The target is dUTP diphosphatase from Thiomicrospira.

Target sequence: MQAKSQIEQVVAMQILLNERTVPNWMAHDLDWDSAILVETAEAIDSTDWKWWKHGETNMANLRVEAVDLLHFLISKALKQYRDSDFVVKTMLELVEHKGPNSLSYVDWLKQVALYTLENKVIKALQALFGLFDRLEMNLTDVHQAYMTKNLLNHYRQERGYKDADGDYLKMIEGEEDNVVFARLVASLGEEVLDIELLRATLFKAMDQAVEKARATNA

Starting minibinder sequence: MTDESKAKLIEIARRRGGRLTEDDFVSVLKDELYKDSDLTLDEFLAEVDRLQAEFYARYPDLVRR

Nothing here is measured in a lab: the structures are computed, and each effect is judged from the predicted interface.

What happens when the binder's second helix receives S27D and Y34N?

Predicted affinity decreases sharply, so the starting sequence remains the working design. S27 hydrogen-bonds to the backbone of target Q80 and touches Y81, while binder Y34 lies against target F86 and K89. The variant cannot be placed reliably. Losing the aromatic ring may hurt, as may adding a charge, but this trial cannot separate them.

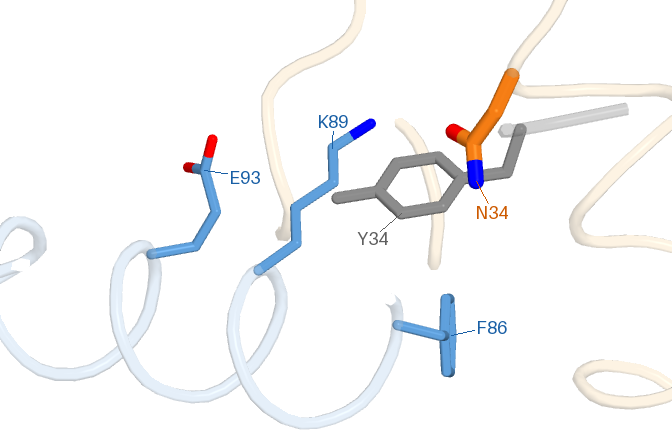
Y34N beside target F86, K89 and E93, with the old side chain gray, the new one orange and target residues blue. Only one of the repeated predictions is pictured each time, with dashes for its possible hydrogen bonds; the description keeps to bonds found in a majority of the models.

How do S27K and K30Q fare in the same helix?

Computed binding goes far down, leaving no dependable binding position. Binder K30 rests on target Y81 and F86 and forms a salt bridge with D83. Neutral glutamine cannot keep that charge pairing, and a long lysine may fit poorly where the small S27 meets the target backbone.

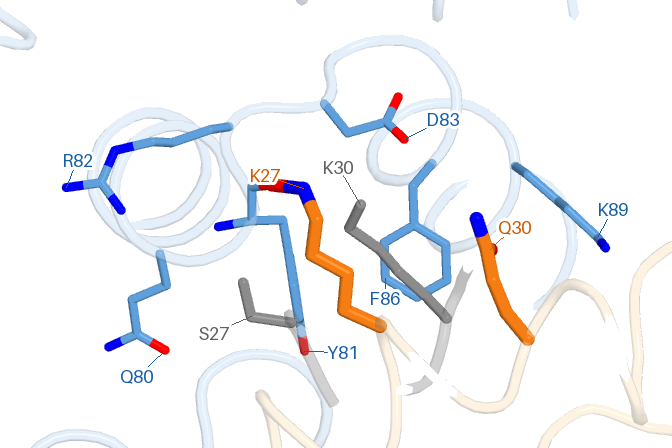
K30Q and S27K with target Q80, Y81, D83 and F86.

What about R15A in the first helix and R58E in the third?

Predicted affinity increases, and both replacements enter the working design. Neither position has a lasting contact with the target before or after, so contacts do not explain the gain. The binder becomes more negative overall, and alanine suits helices, so an effect on charge or folding is possible.

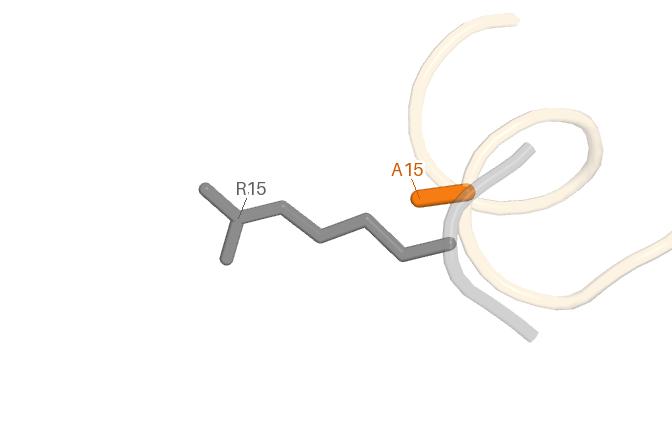
R15A, with no target residue near enough to draw.

What follows from D23L in the second helix with L41M in the third?

Computed binding drops steeply, and the pair is discarded. Binder D23 nestles among target Q80, N119, K120 and V121. It hydrogen-bonds to target Y81 and the V121 backbone, while its own backbone bonds to Q80 and N119. Leucine's side chain cannot accept hydrogen bonds, a likely reason the variant finds no clear placement. Methionine may also disturb the fit of binder L41 against target T90, E93, L94 and I122.

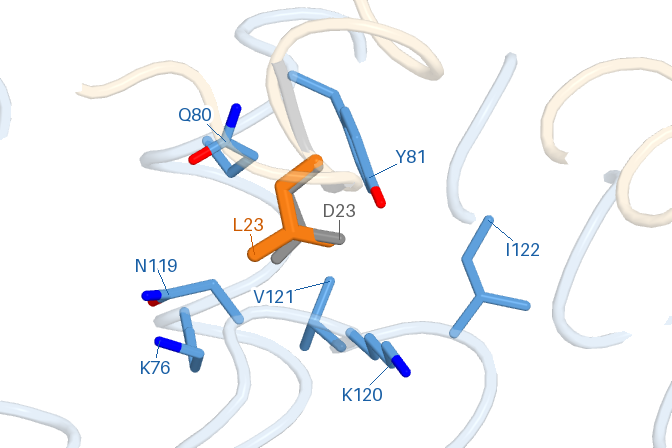
D23L laid onto the earlier design's pose, among target Q80, Y81, N119, K120 and V121.

Does shortening two side chains, with E22G and L45V, make a difference?

Yes, predicted affinity decreases, and neither is kept. E22, in the binder's second helix, has a salt bridge with target K120, whereas glycine only grazes N119. In the third helix, valine still meets target I122 as leucine does. Both new residues favor helices less than the old ones, which may contribute.

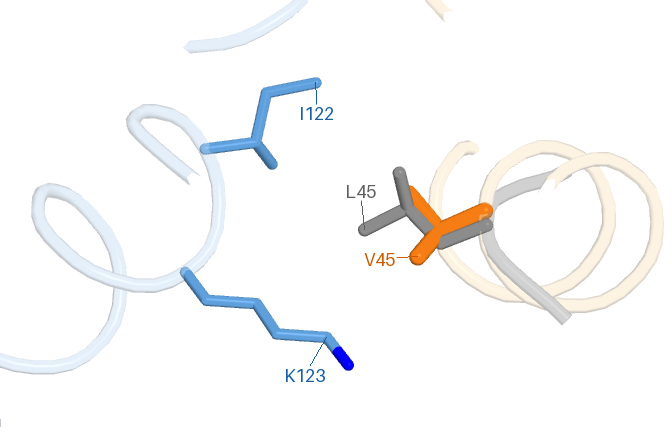
L45V next to target I122 and K123.

What if the acids in the second helix trade places, through E22D and D24E?

Computed binding goes down, so the working design stands. Binder D22 keeps the salt bridge to target K120, and position 24 still just brushes target Q80. Elsewhere, the backbone of binder K35 loses a hydrogen bond to target K89. With charge conserved, side-chain length may be affecting how the binder sits.

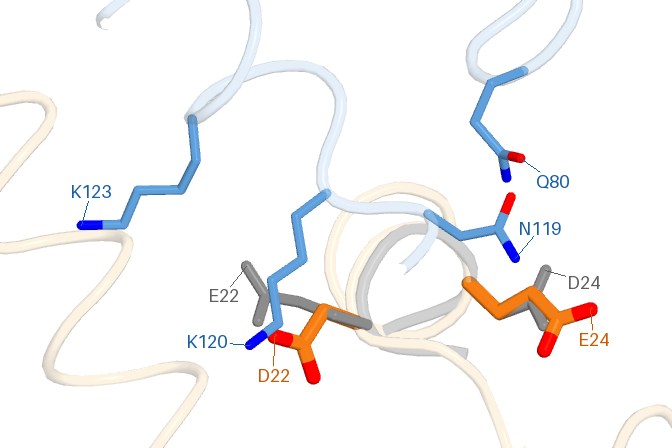
E22D and D24E with target Q80, N119, K120 and K123.

How does the third helix respond to L45A and D49N?

There is a large decrease in predicted affinity, and the modelled complex becomes uncertain. Binder L45 covers target I122, while D49 hardly reaches target K123. Alanine is probably too short to maintain the hydrophobic contact, although the removed charge could also matter.

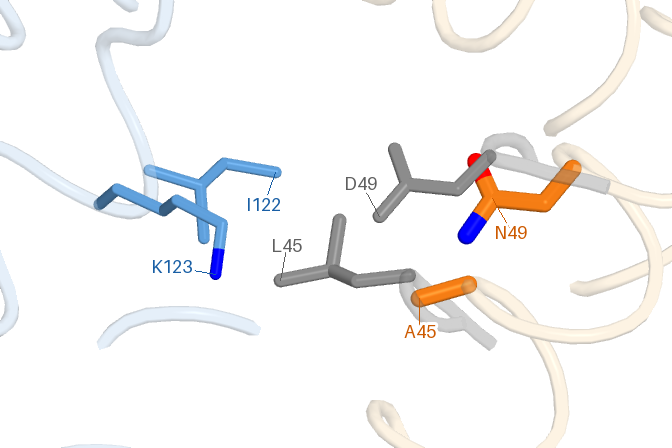
L45A and D49N facing target I122 and K123.

And L41A with D42E, earlier in that helix?

Computed binding falls a long way. Binder L41 touches target T90, E93, L94 and I122, but alanine retains only L94, and binder Y34 loses its hydrogen bond to target E93. The new E42 hydrogen-bonds to target Q126, and binder E22 gains a salt bridge to target K123. These polar additions apparently cannot make up for the lost packing.

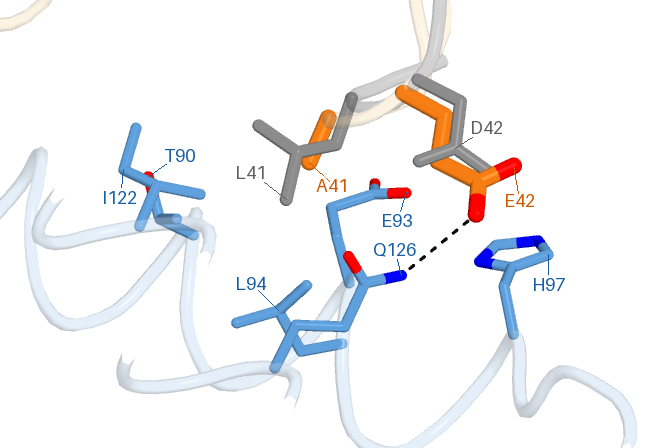
L41A and D42E with target T90, E93, L94, I122 and Q126.

What do D23R and K30N do together?

They decrease predicted affinity greatly, and no trustworthy arrangement emerges. Arginine brings bulk and a positive charge where binder D23 bonds to target Y81 and V121. Asparagine lacks the charge and reach that binder K30 offers target D83 and F86. Either replacement could account for the result.

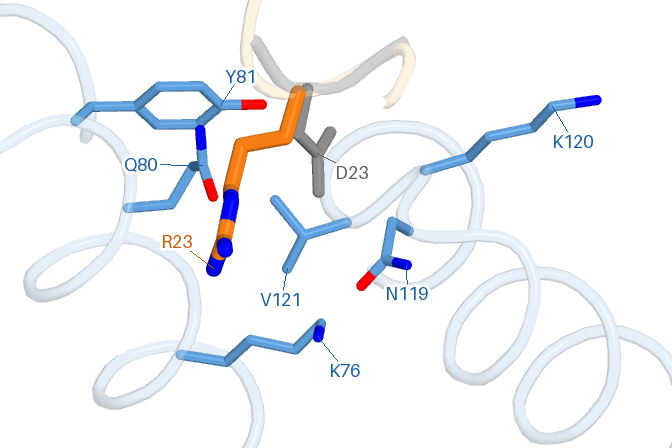
D23R overlaid on the earlier design's pose, near target Q80, Y81, N119 and V121.

Where do D24G and D49Y lead?

Computed binding goes down markedly. Glycine gives up a faint contact with target Q80, and tyrosine, like the aspartate it replaces, only skims target K123. Binder T21 leaves target N119, and binder D23 loses its bond to target Y81 and its backbone pairing with N119, though it gains another hydrogen bond to N119. A flexible glycine may be unsettling its neighbors.

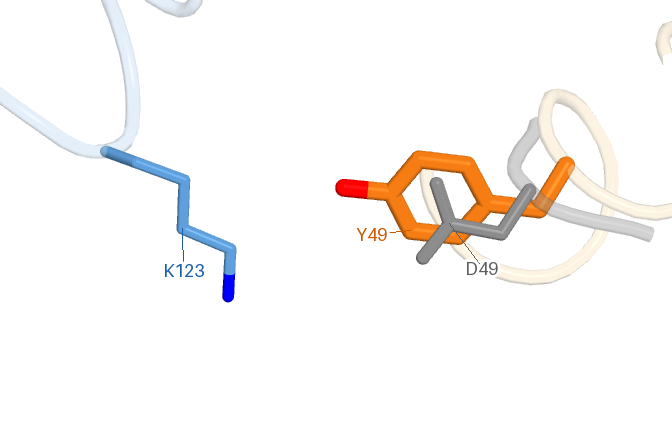
D49Y beside target K123.

What is the effect of K30G with A57R in the third helix?

Predicted affinity is much lower, with no settled position for the binder. Glycine removes the side chain that pairs with target D83 and leans on F86, and it may loosen the helix. Binder A57 has no regular target contact, making K30G the likelier cause.

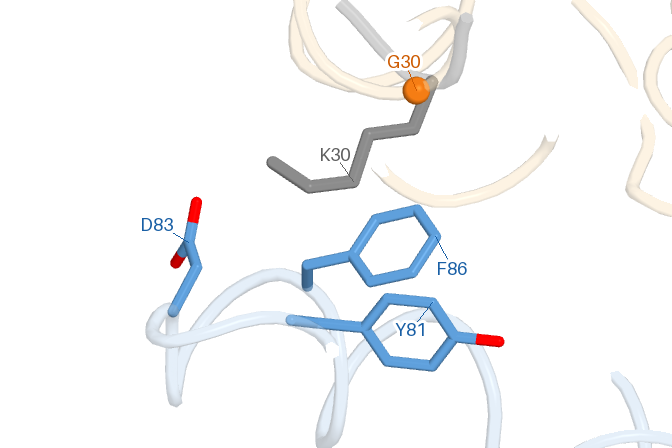
K30G with target Y81, D83 and F86.

How does E22Q fare alongside L62I, in the loop near the binder's end?

Computed binding goes up, and the working design takes both. Binder Q22 still lies against target K120, without the salt bridge, so that charge pair appears dispensable. Position 62 makes no steady contact with either side chain. No new contact explains the gain, and neither replacement can be credited alone.

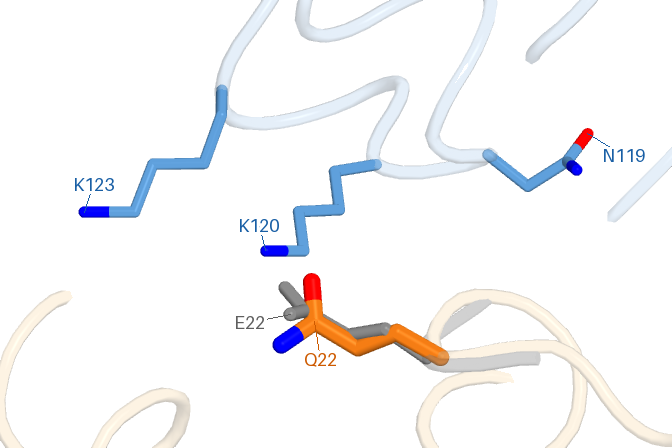
E22Q near target N119, K120 and K123.

What happens when D23E accompanies L41A?

Predicted affinity decreases heavily, and both are dropped. Binder E23 keeps the hydrogen bond to target Y81 but loses those to Q80, N119 and V121, while A41 again reaches only target L94. Binder T21, Q22 and D24 lose contacts too, as S37, T40 and D42 gain them with target K89, H97 and Q126, respectively. This suggests a shifted binder, and that charge alone is not enough at position 23.

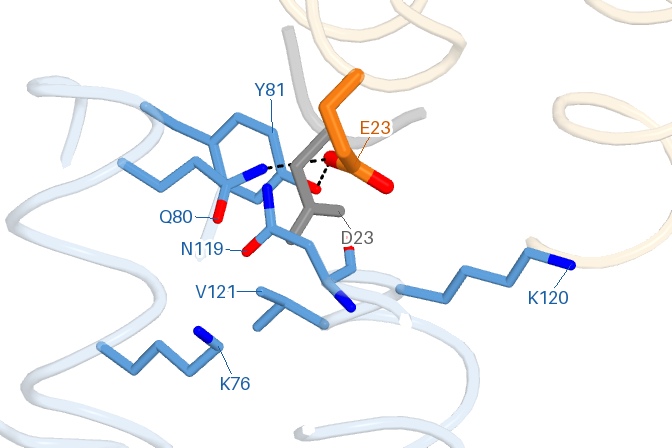
D23E among target Q80, Y81, N119, K120 and V121.

What comes of enlarging two side chains with D31E and L41F?

Computed binding goes down by a wide margin. Position 31, in the second helix, still holds a negative charge near target D83. Phenylalanine keeps target T90 and I122 and reaches F86, but gives up E93 and L94. Binder T21 and Q22 also part from target N119 and K120, so the ring may be pushing the binder into a different seating.

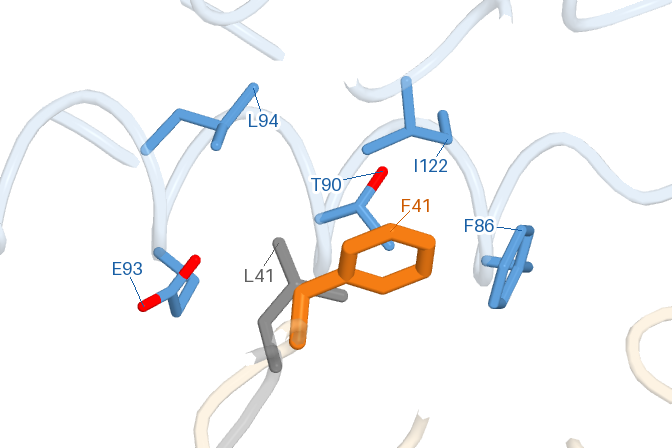
L41F with target F86, T90, E93, L94 and I122.

How do the neighboring replacements V26L and S27V turn out?

The decrease in predicted affinity is large, and the variant has no reliable placement. V26, in the second helix, fits against the rings of target Y81 and F86, where leucine may be too long. Valine at 27 lacks the hydroxyl that lets serine hydrogen-bond to target Q80.

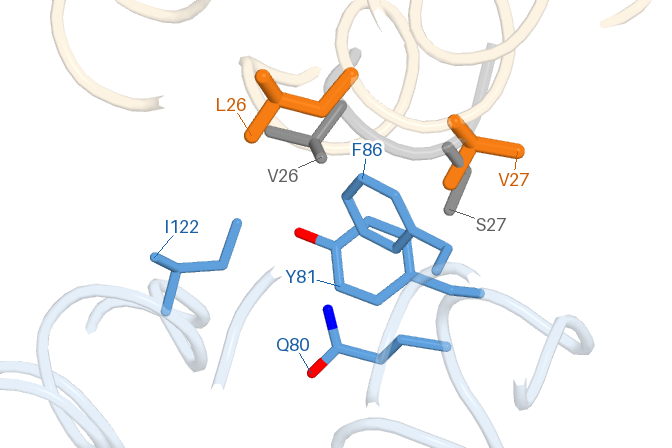
V26L and S27V beside target Q80, Y81, F86 and I122.

What about two alanines, E11A in the first helix and Y56A in the third?

Predicted affinity increases, and both join the working design. Neither site holds a steady target contact before or after, and binder D24 even loses a hydrogen bond to target Q80. The contacts leave this gain unexplained, though alanine's preference for helices may help.

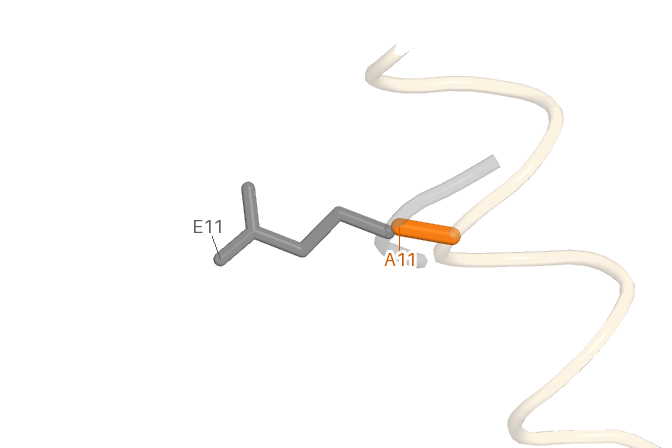
E11A, with no target residue within drawing range.

What results from D23F with the loop replacement T40H?

Computed binding drops severely, so neither is adopted, and the new contacts are too uncertain to read. Binder T40 only brushes target E93, which points toward D23F as the cause. Like leucine, phenylalanine cannot supply aspartate's hydrogen bonds to target Y81 and the V121 backbone.

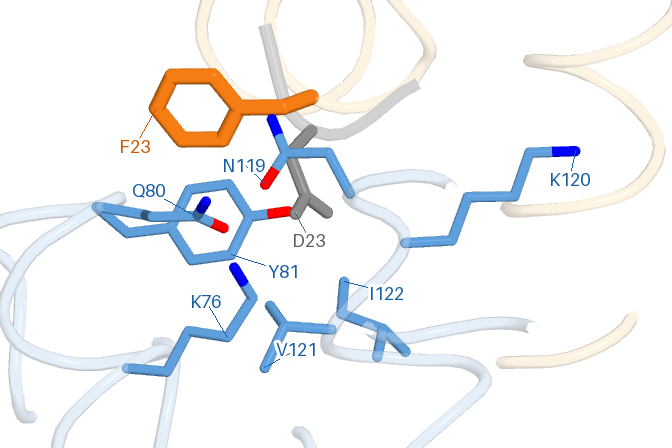
D23F placed on the earlier design's pose, with target Q80, Y81, N119 and V121.

How does the binder take Y34Q and L45P?

Predicted affinity decreases strongly, no convincing complex forms, and the working design is unchanged. Binder Y34 lies on target F86 and K89 and hydrogen-bonds to E93, a combination that glutamine, with no ring, is unlikely to match. Proline removes the leucine that meets target I122 and may also kink the third helix.

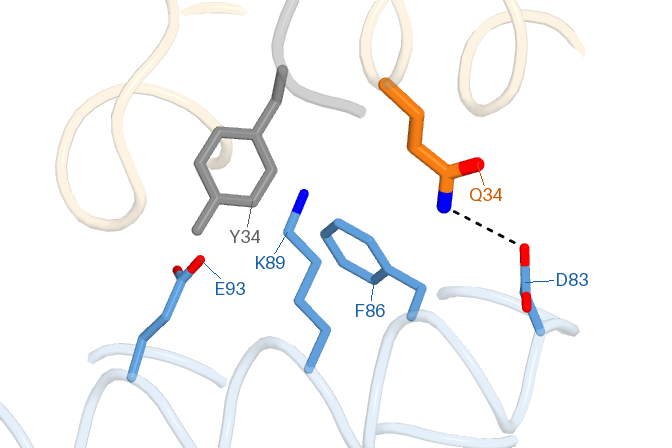
Y34Q near target D83, F86, K89 and E93.

Which design is best overall?

It is the one carrying E11A, R15A, E22Q, Y56A, R58E and L62I. Its predicted affinity is far above that of the start, and its interface is modelled with confidence. Of the new residues, only Q22 steadily touches the target.

Final sequence: MTDESKAKLIAIARARGGRLTQDDFVSVLKDELYKDSDLTLDEFLAEVDRLQAEFAAEYPDIVRR

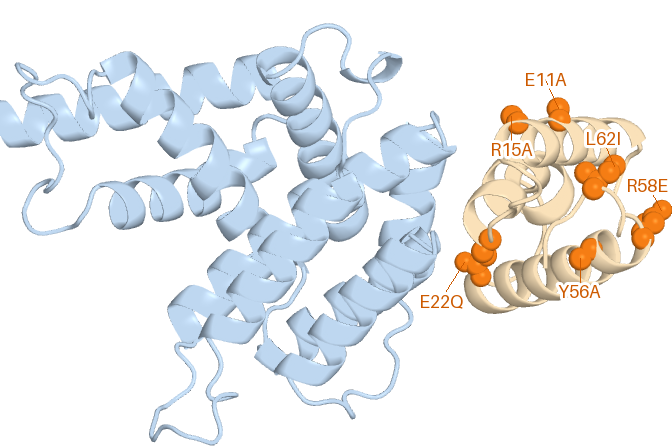
The whole final complex, with the target pale blue, the binder pale orange and side chains that differ from the start as orange spheres.

So what does this target want from a binder?

The predictions favor a precise polar anchor beside closely fitted hydrophobic contacts, though replacements come in pairs and each position's role is an inference. The anchor is aspartate at binder position 23, bonded to target Q80, Y81, N119 and V121. Along the same helix, they favor a compact valine at 26 against target Y81 and F86, a small hydrogen-bonding serine at 27 for Q80, lysine at 30 for D83, and tyrosine at 34 for F86, K89 and E93. In the third helix, leucines at 41 and 45 cover the target patch around L94 and I122.

The predictions disfavor longer or nonpolar side chains at binder position 23, loss of the charge at 30 or the ring at 34, and resizing either leucine. Glycine and proline in the contacting helices also accompany lower computed binding. Position 22 can meet target K120 without a charge, and the other favored replacements lie away from the interface, leaving its central residues intact.